Side-chain edits in a minibinder designed against a glutaredoxin

The starting design is an 87-residue minibinder that lays two helices against a glutaredoxin from Coriobacteriales.

Target sequence: MATTYELYIMPTCPYCRKVLLYMSQHDIELPLRDITADAEARATLERVGGKVQVPCLFIDGAPMYESDDIIAYLGKEFADGAAPSVSPEEQAELDNGAACPIF

Starting binder sequence: SKLEAFVNQMRKIVEYFRYNVESQKDLRHMRAHIIAFYQIKDEWEAAGSKEHLKYAKETLIIIKDLKKLLKIKEKEVAILEALSHKQ

Binder helix 1 runs along the target's loop residues P11, T12, P101 and F103. Helix 2 covers the target's P14 and Y15 and reaches its charged R17 and E93. All structures and binding effects here are computed and would need confirming by experiment. Each design is made from the best one so far, the incumbent.

The first design combines Q9N and A36N. In helix 1, Q9 only grazes target M10, T12 and F103, while A36 in helix 2 rests on target P14. As I read the prediction, the pair is a large loss for binding. No reliable bound arrangement emerges, and this design alone cannot separate the two edits. The start remains the incumbent.

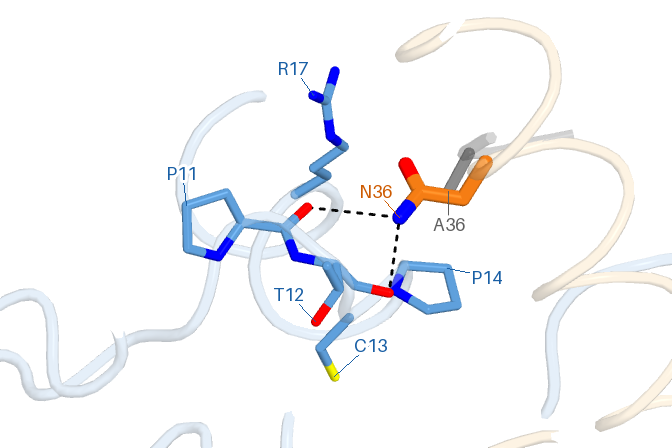
The binder's A36N edit near target T12, P14 and R17, with the old side chain gray, the new one orange and target residues blue. The close-ups each come from a single predicted structure, whose polar contacts are dashed; only those that persist from model to model count as bonds in the text.

The next design makes only Q9N, shortening that loosely engaged amide by one carbon. Taken alone, the Q9N variant is predicted to bind the target more tightly than the incumbent, and it is carried forward. N9 hydrogen bonds to target T12, probably because the shorter side chain positions its amide better. This points to A36N as the cause of the preceding loss.

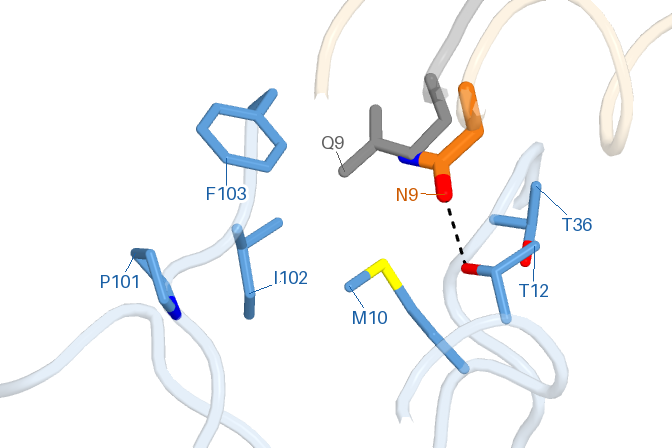
Q9N beside target M10, T12, T36 and F103.

A36S adds a hydroxyl to the methyl group lying on target P14. Its predicted effect is unfavorable for binding. S36 keeps that contact and hydrogen bonds to the backbone of target T12, while binder I35 gains target E89. The new bond may not repay the cost of burying a polar group in a tight space, which would also fit the asparagine result.

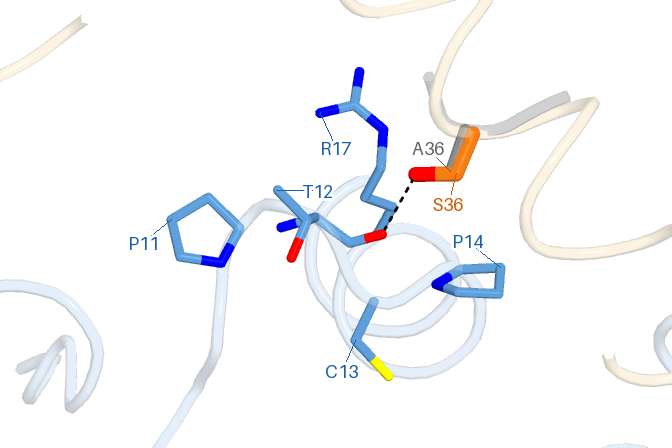
A36S beside target T12 and P14.

S1N alters the binder's first residue, which has no lasting contact with the target. Predicted affinity stays about level with the incumbent's. N1 is equally uninvolved, and the edit is not kept.

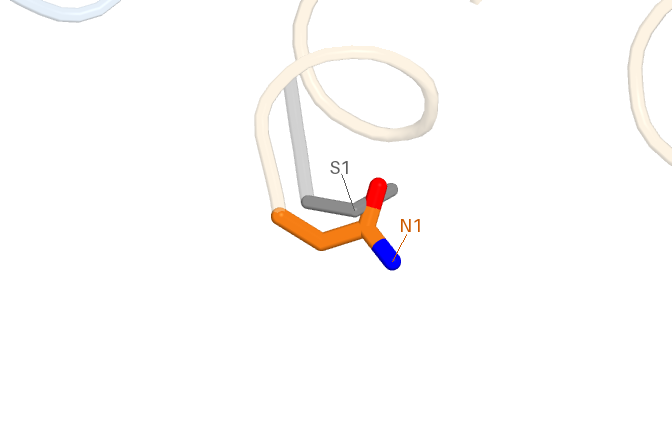
S1N, with no target residue close enough to draw.

H29M and Q39E come together in helix 2, where H29 packs against and hydrogen bonds to target Y15, and Q39 hydrogen bonds to target R17. When both enter the incumbent, predicted binding improves, and both are kept. M29 lies against target Y15 without the hydrogen bond. E39 forms a salt bridge with target R17, although it sits near the like charge of target E90. Either the nonpolar packing or the charge pairing could account for the gain.

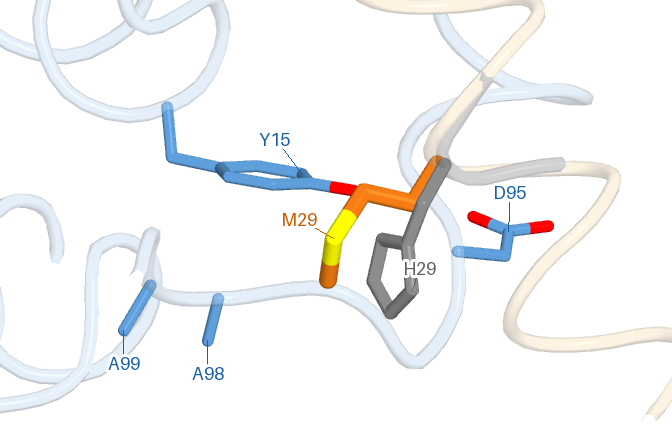
H29M beside target Y15 and A98.

R31Y replaces a helix 2 arginine that leans on target E93. Next to the incumbent, this variant is predicted to bind worse. Y31 finds no stable partner, and binder I35 also loses touch with target E93. A flexible, positive side chain seems better suited to this acidic patch than a rigid ring.

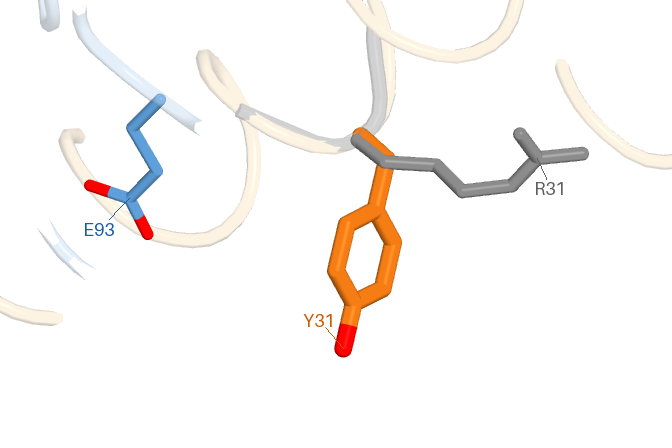
R31Y beside target E93.

E39L puts leucine in place of the glutamate paired with target R17. In my reading, the edit is a large computed loss for binding. The complex can no longer be modelled with confidence. A plausible reason is that leucine, unlike glutamine or glutamate, offers the arginine no polar partner.

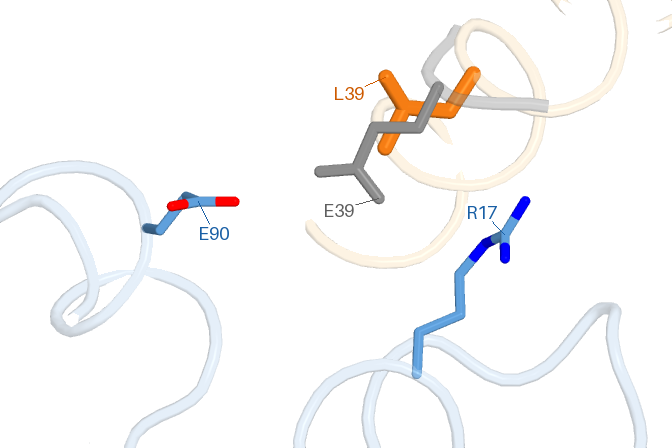
E39L beside target R17 and E90.

Y16F and H33W edit both helices: Y16 lies against target P101 and F103, and H33 against target P14. With the pair in place, the design is predicted to bind less tightly than the incumbent. F16 keeps the same partners, while W33 spreads across target M10, T12, C13, P14, C100 and P101. Binder F6 and N9 both lose target T36. The bulky indole may displace helix 1, though the missing tyrosine hydroxyl could also matter.

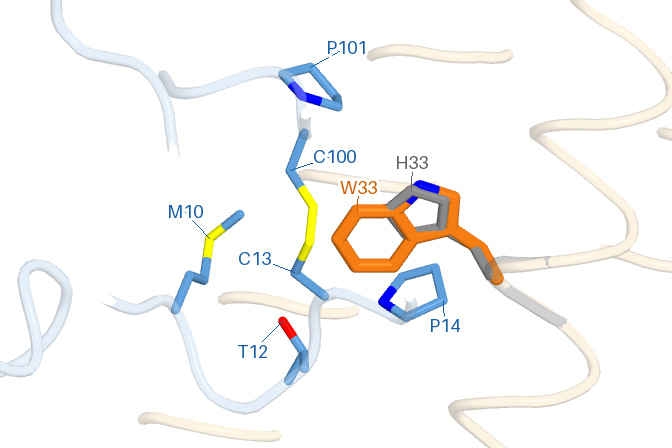
H33W among target M10, T12, C13, P14, C100 and P101.

A32M lengthens another helix 2 alanine resting on target P14. The modelled effect on binding is unfavorable. M32 holds that contact and extends to target E93, which binder I35 loses. The longer side chain may simply crowd out its neighbor.

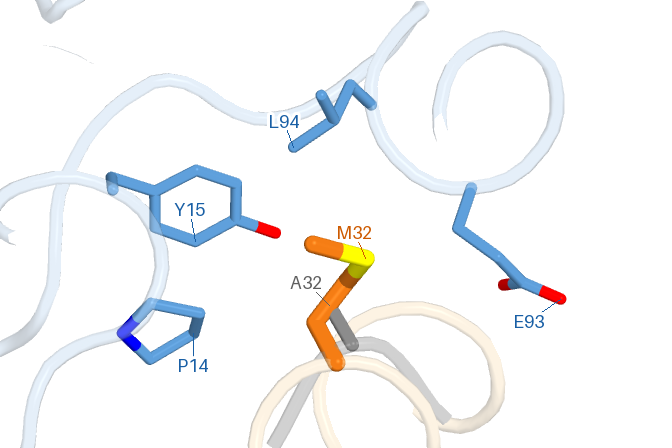
A32M beside target P14, Y15 and E93.

E22F swaps a charge for an aromatic ring at a binder loop position with no persistent target contact. Computed affinity is essentially unchanged from the incumbent. F22 does not engage the target either, so E22 stays.

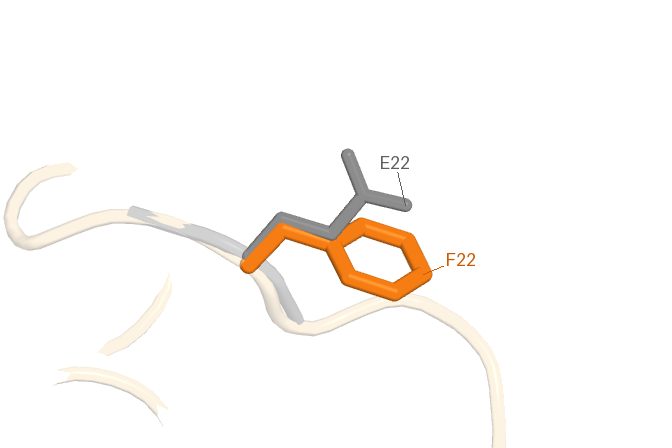
E22F, with no target residue close enough to draw.

F6I replaces the helix 1 ring that touches target P11 and T36 with a smaller, branched side chain. When it is introduced, predicted binding improves greatly, and this design becomes the incumbent. I6 keeps only target P11, but binder I13 and F37 now reach target T12, while binder I35 gives up target E93. Removing bulk probably lets both helices settle closer around the target loop.

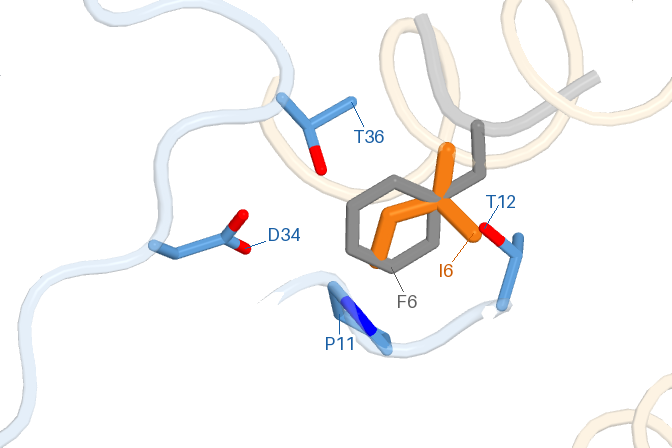
F6I beside target P11, T12 and T36.

F37Y adds a hydroxyl to the helix 2 ring that now meets target T12. Compared with the incumbent, the variant is expected to bind worse. Y37 still touches that threonine and binder N9 gains packing against it, but binder I13 and I40 lose theirs. The hydroxyl appears to disturb a close nonpolar fit.

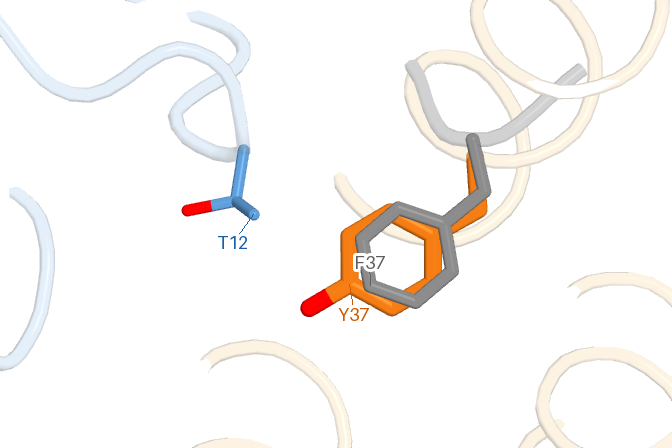
F37Y beside target T12.

A36L places a larger nonpolar side chain where alanine meets target P14. I read the prediction as a large loss for binding. L36 touches target T12, C13, P14 and R17, yet binder N9 loses target T36, binder I13 loses target T12, and binder R28 loses its salt bridge to target D95. Leucine likely wedges the surfaces apart. With serine and asparagine also disfavored, this site seems to need both small size and nonpolar character.

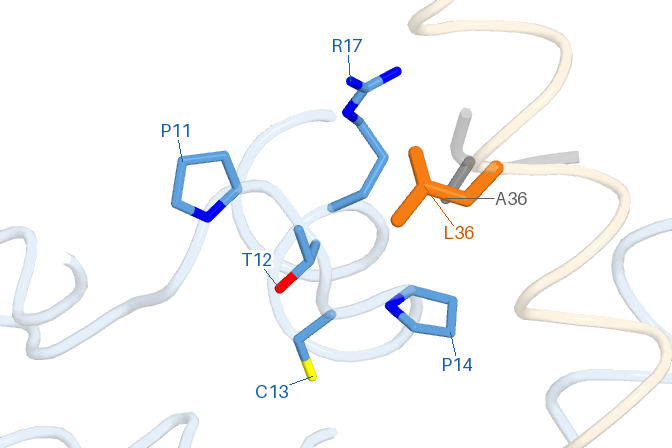
A36L among target T12, C13, P14 and R17.

I13V trims a carbon from the helix 1 residue spanning target T12 and F103. On its own, the I13V variant is predicted to bind less tightly than the incumbent. V13 retains target F103 but seems too short to reach the threonine. Binder N9 loses target T36 and the salt bridge from binder R28 to target D95 breaks, which a new contact between binder K25 and target N96 apparently does not offset.

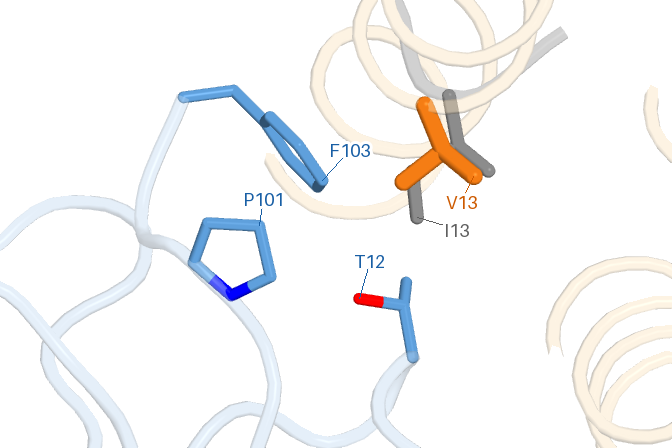
I13V beside target T12 and F103.

M10Y exchanges the flexible helix 1 methionine lying on target T12 for an aromatic side chain. The predicted effect is strongly unfavorable for binding. No trustworthy placement of the binder results, so contacts cannot explain the loss, although the ring may be too bulky for this site.

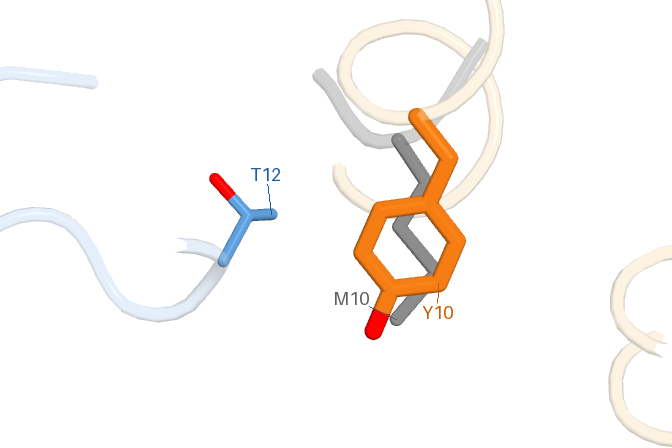
M10Y beside target T12.

Y16E puts a carboxylate where the helix 1 tyrosine covers target P101 and F103. Predicted affinity is diminished relative to the incumbent. E16 keeps target F103 but loses the proline, and binder R28 no longer rests on target E93. A charged group is probably a poor substitute for a ring against this nonpolar surface.

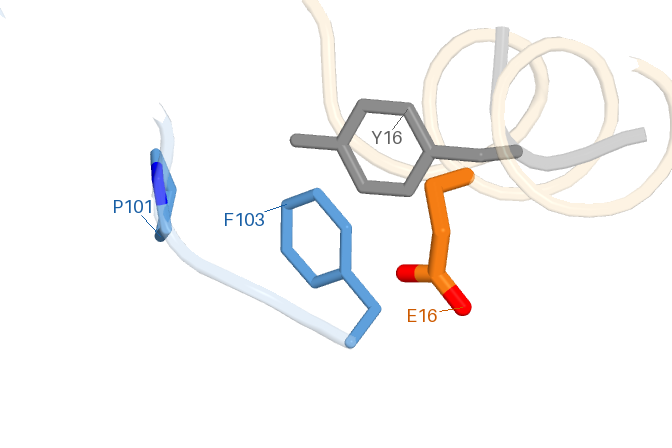
Y16E beside target P101 and F103.

The best design of the series carries F6I, Q9N, H29M and Q39E. Its interface is modelled with confidence, and it is predicted to bind far better than the start.

Final binder sequence: SKLEAIVNNMRKIVEYFRYNVESQKDLRMMRAHIIAFYEIKDEWEAAGSKEHLKYAKETLIIIKDLKKLLKIKEKEVAILEALSHKQ

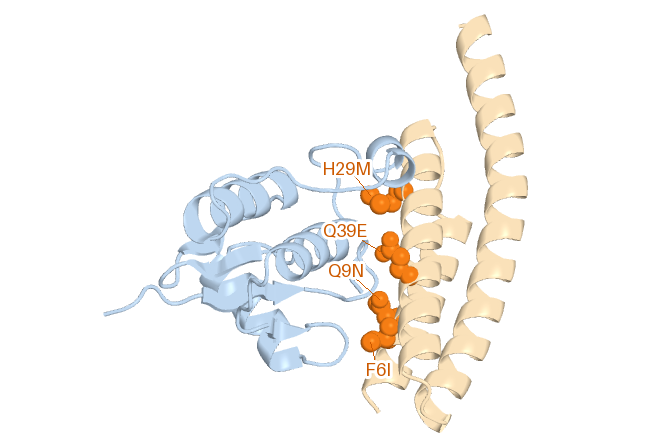
The whole final complex, with the target pale blue, the binder pale orange and the side chains that differ from the start as orange spheres.

The predictions favor a binder that fits closely around target P11, T12 and P14. On the binder, this means a compact hydrophobic residue at position 6, a short hydrogen-bonding amide at 9, and nonpolar M10, I13, F37 and I40 around the threonine. Alanine is preferred at 32 and 36, over target P14, and a ring at 16, against target P101 and F103. Methionine at 29 and glutamate at 39 are favored as a pair, with binder E39 and E43 meeting target R17, and binder R28 and R31 facing the acidic patch of target E93 and D95.

The predictions disfavor added bulk over target P14, added hydroxyls at binder positions 36 and 37, tyrosine at 10 or 31, a shorter side chain at 13, an acid at 16 and leucine at 39. Edits away from the interface make little predicted difference, and a side chain that touches more of the target can still weaken modelled binding when other residues lose their hold.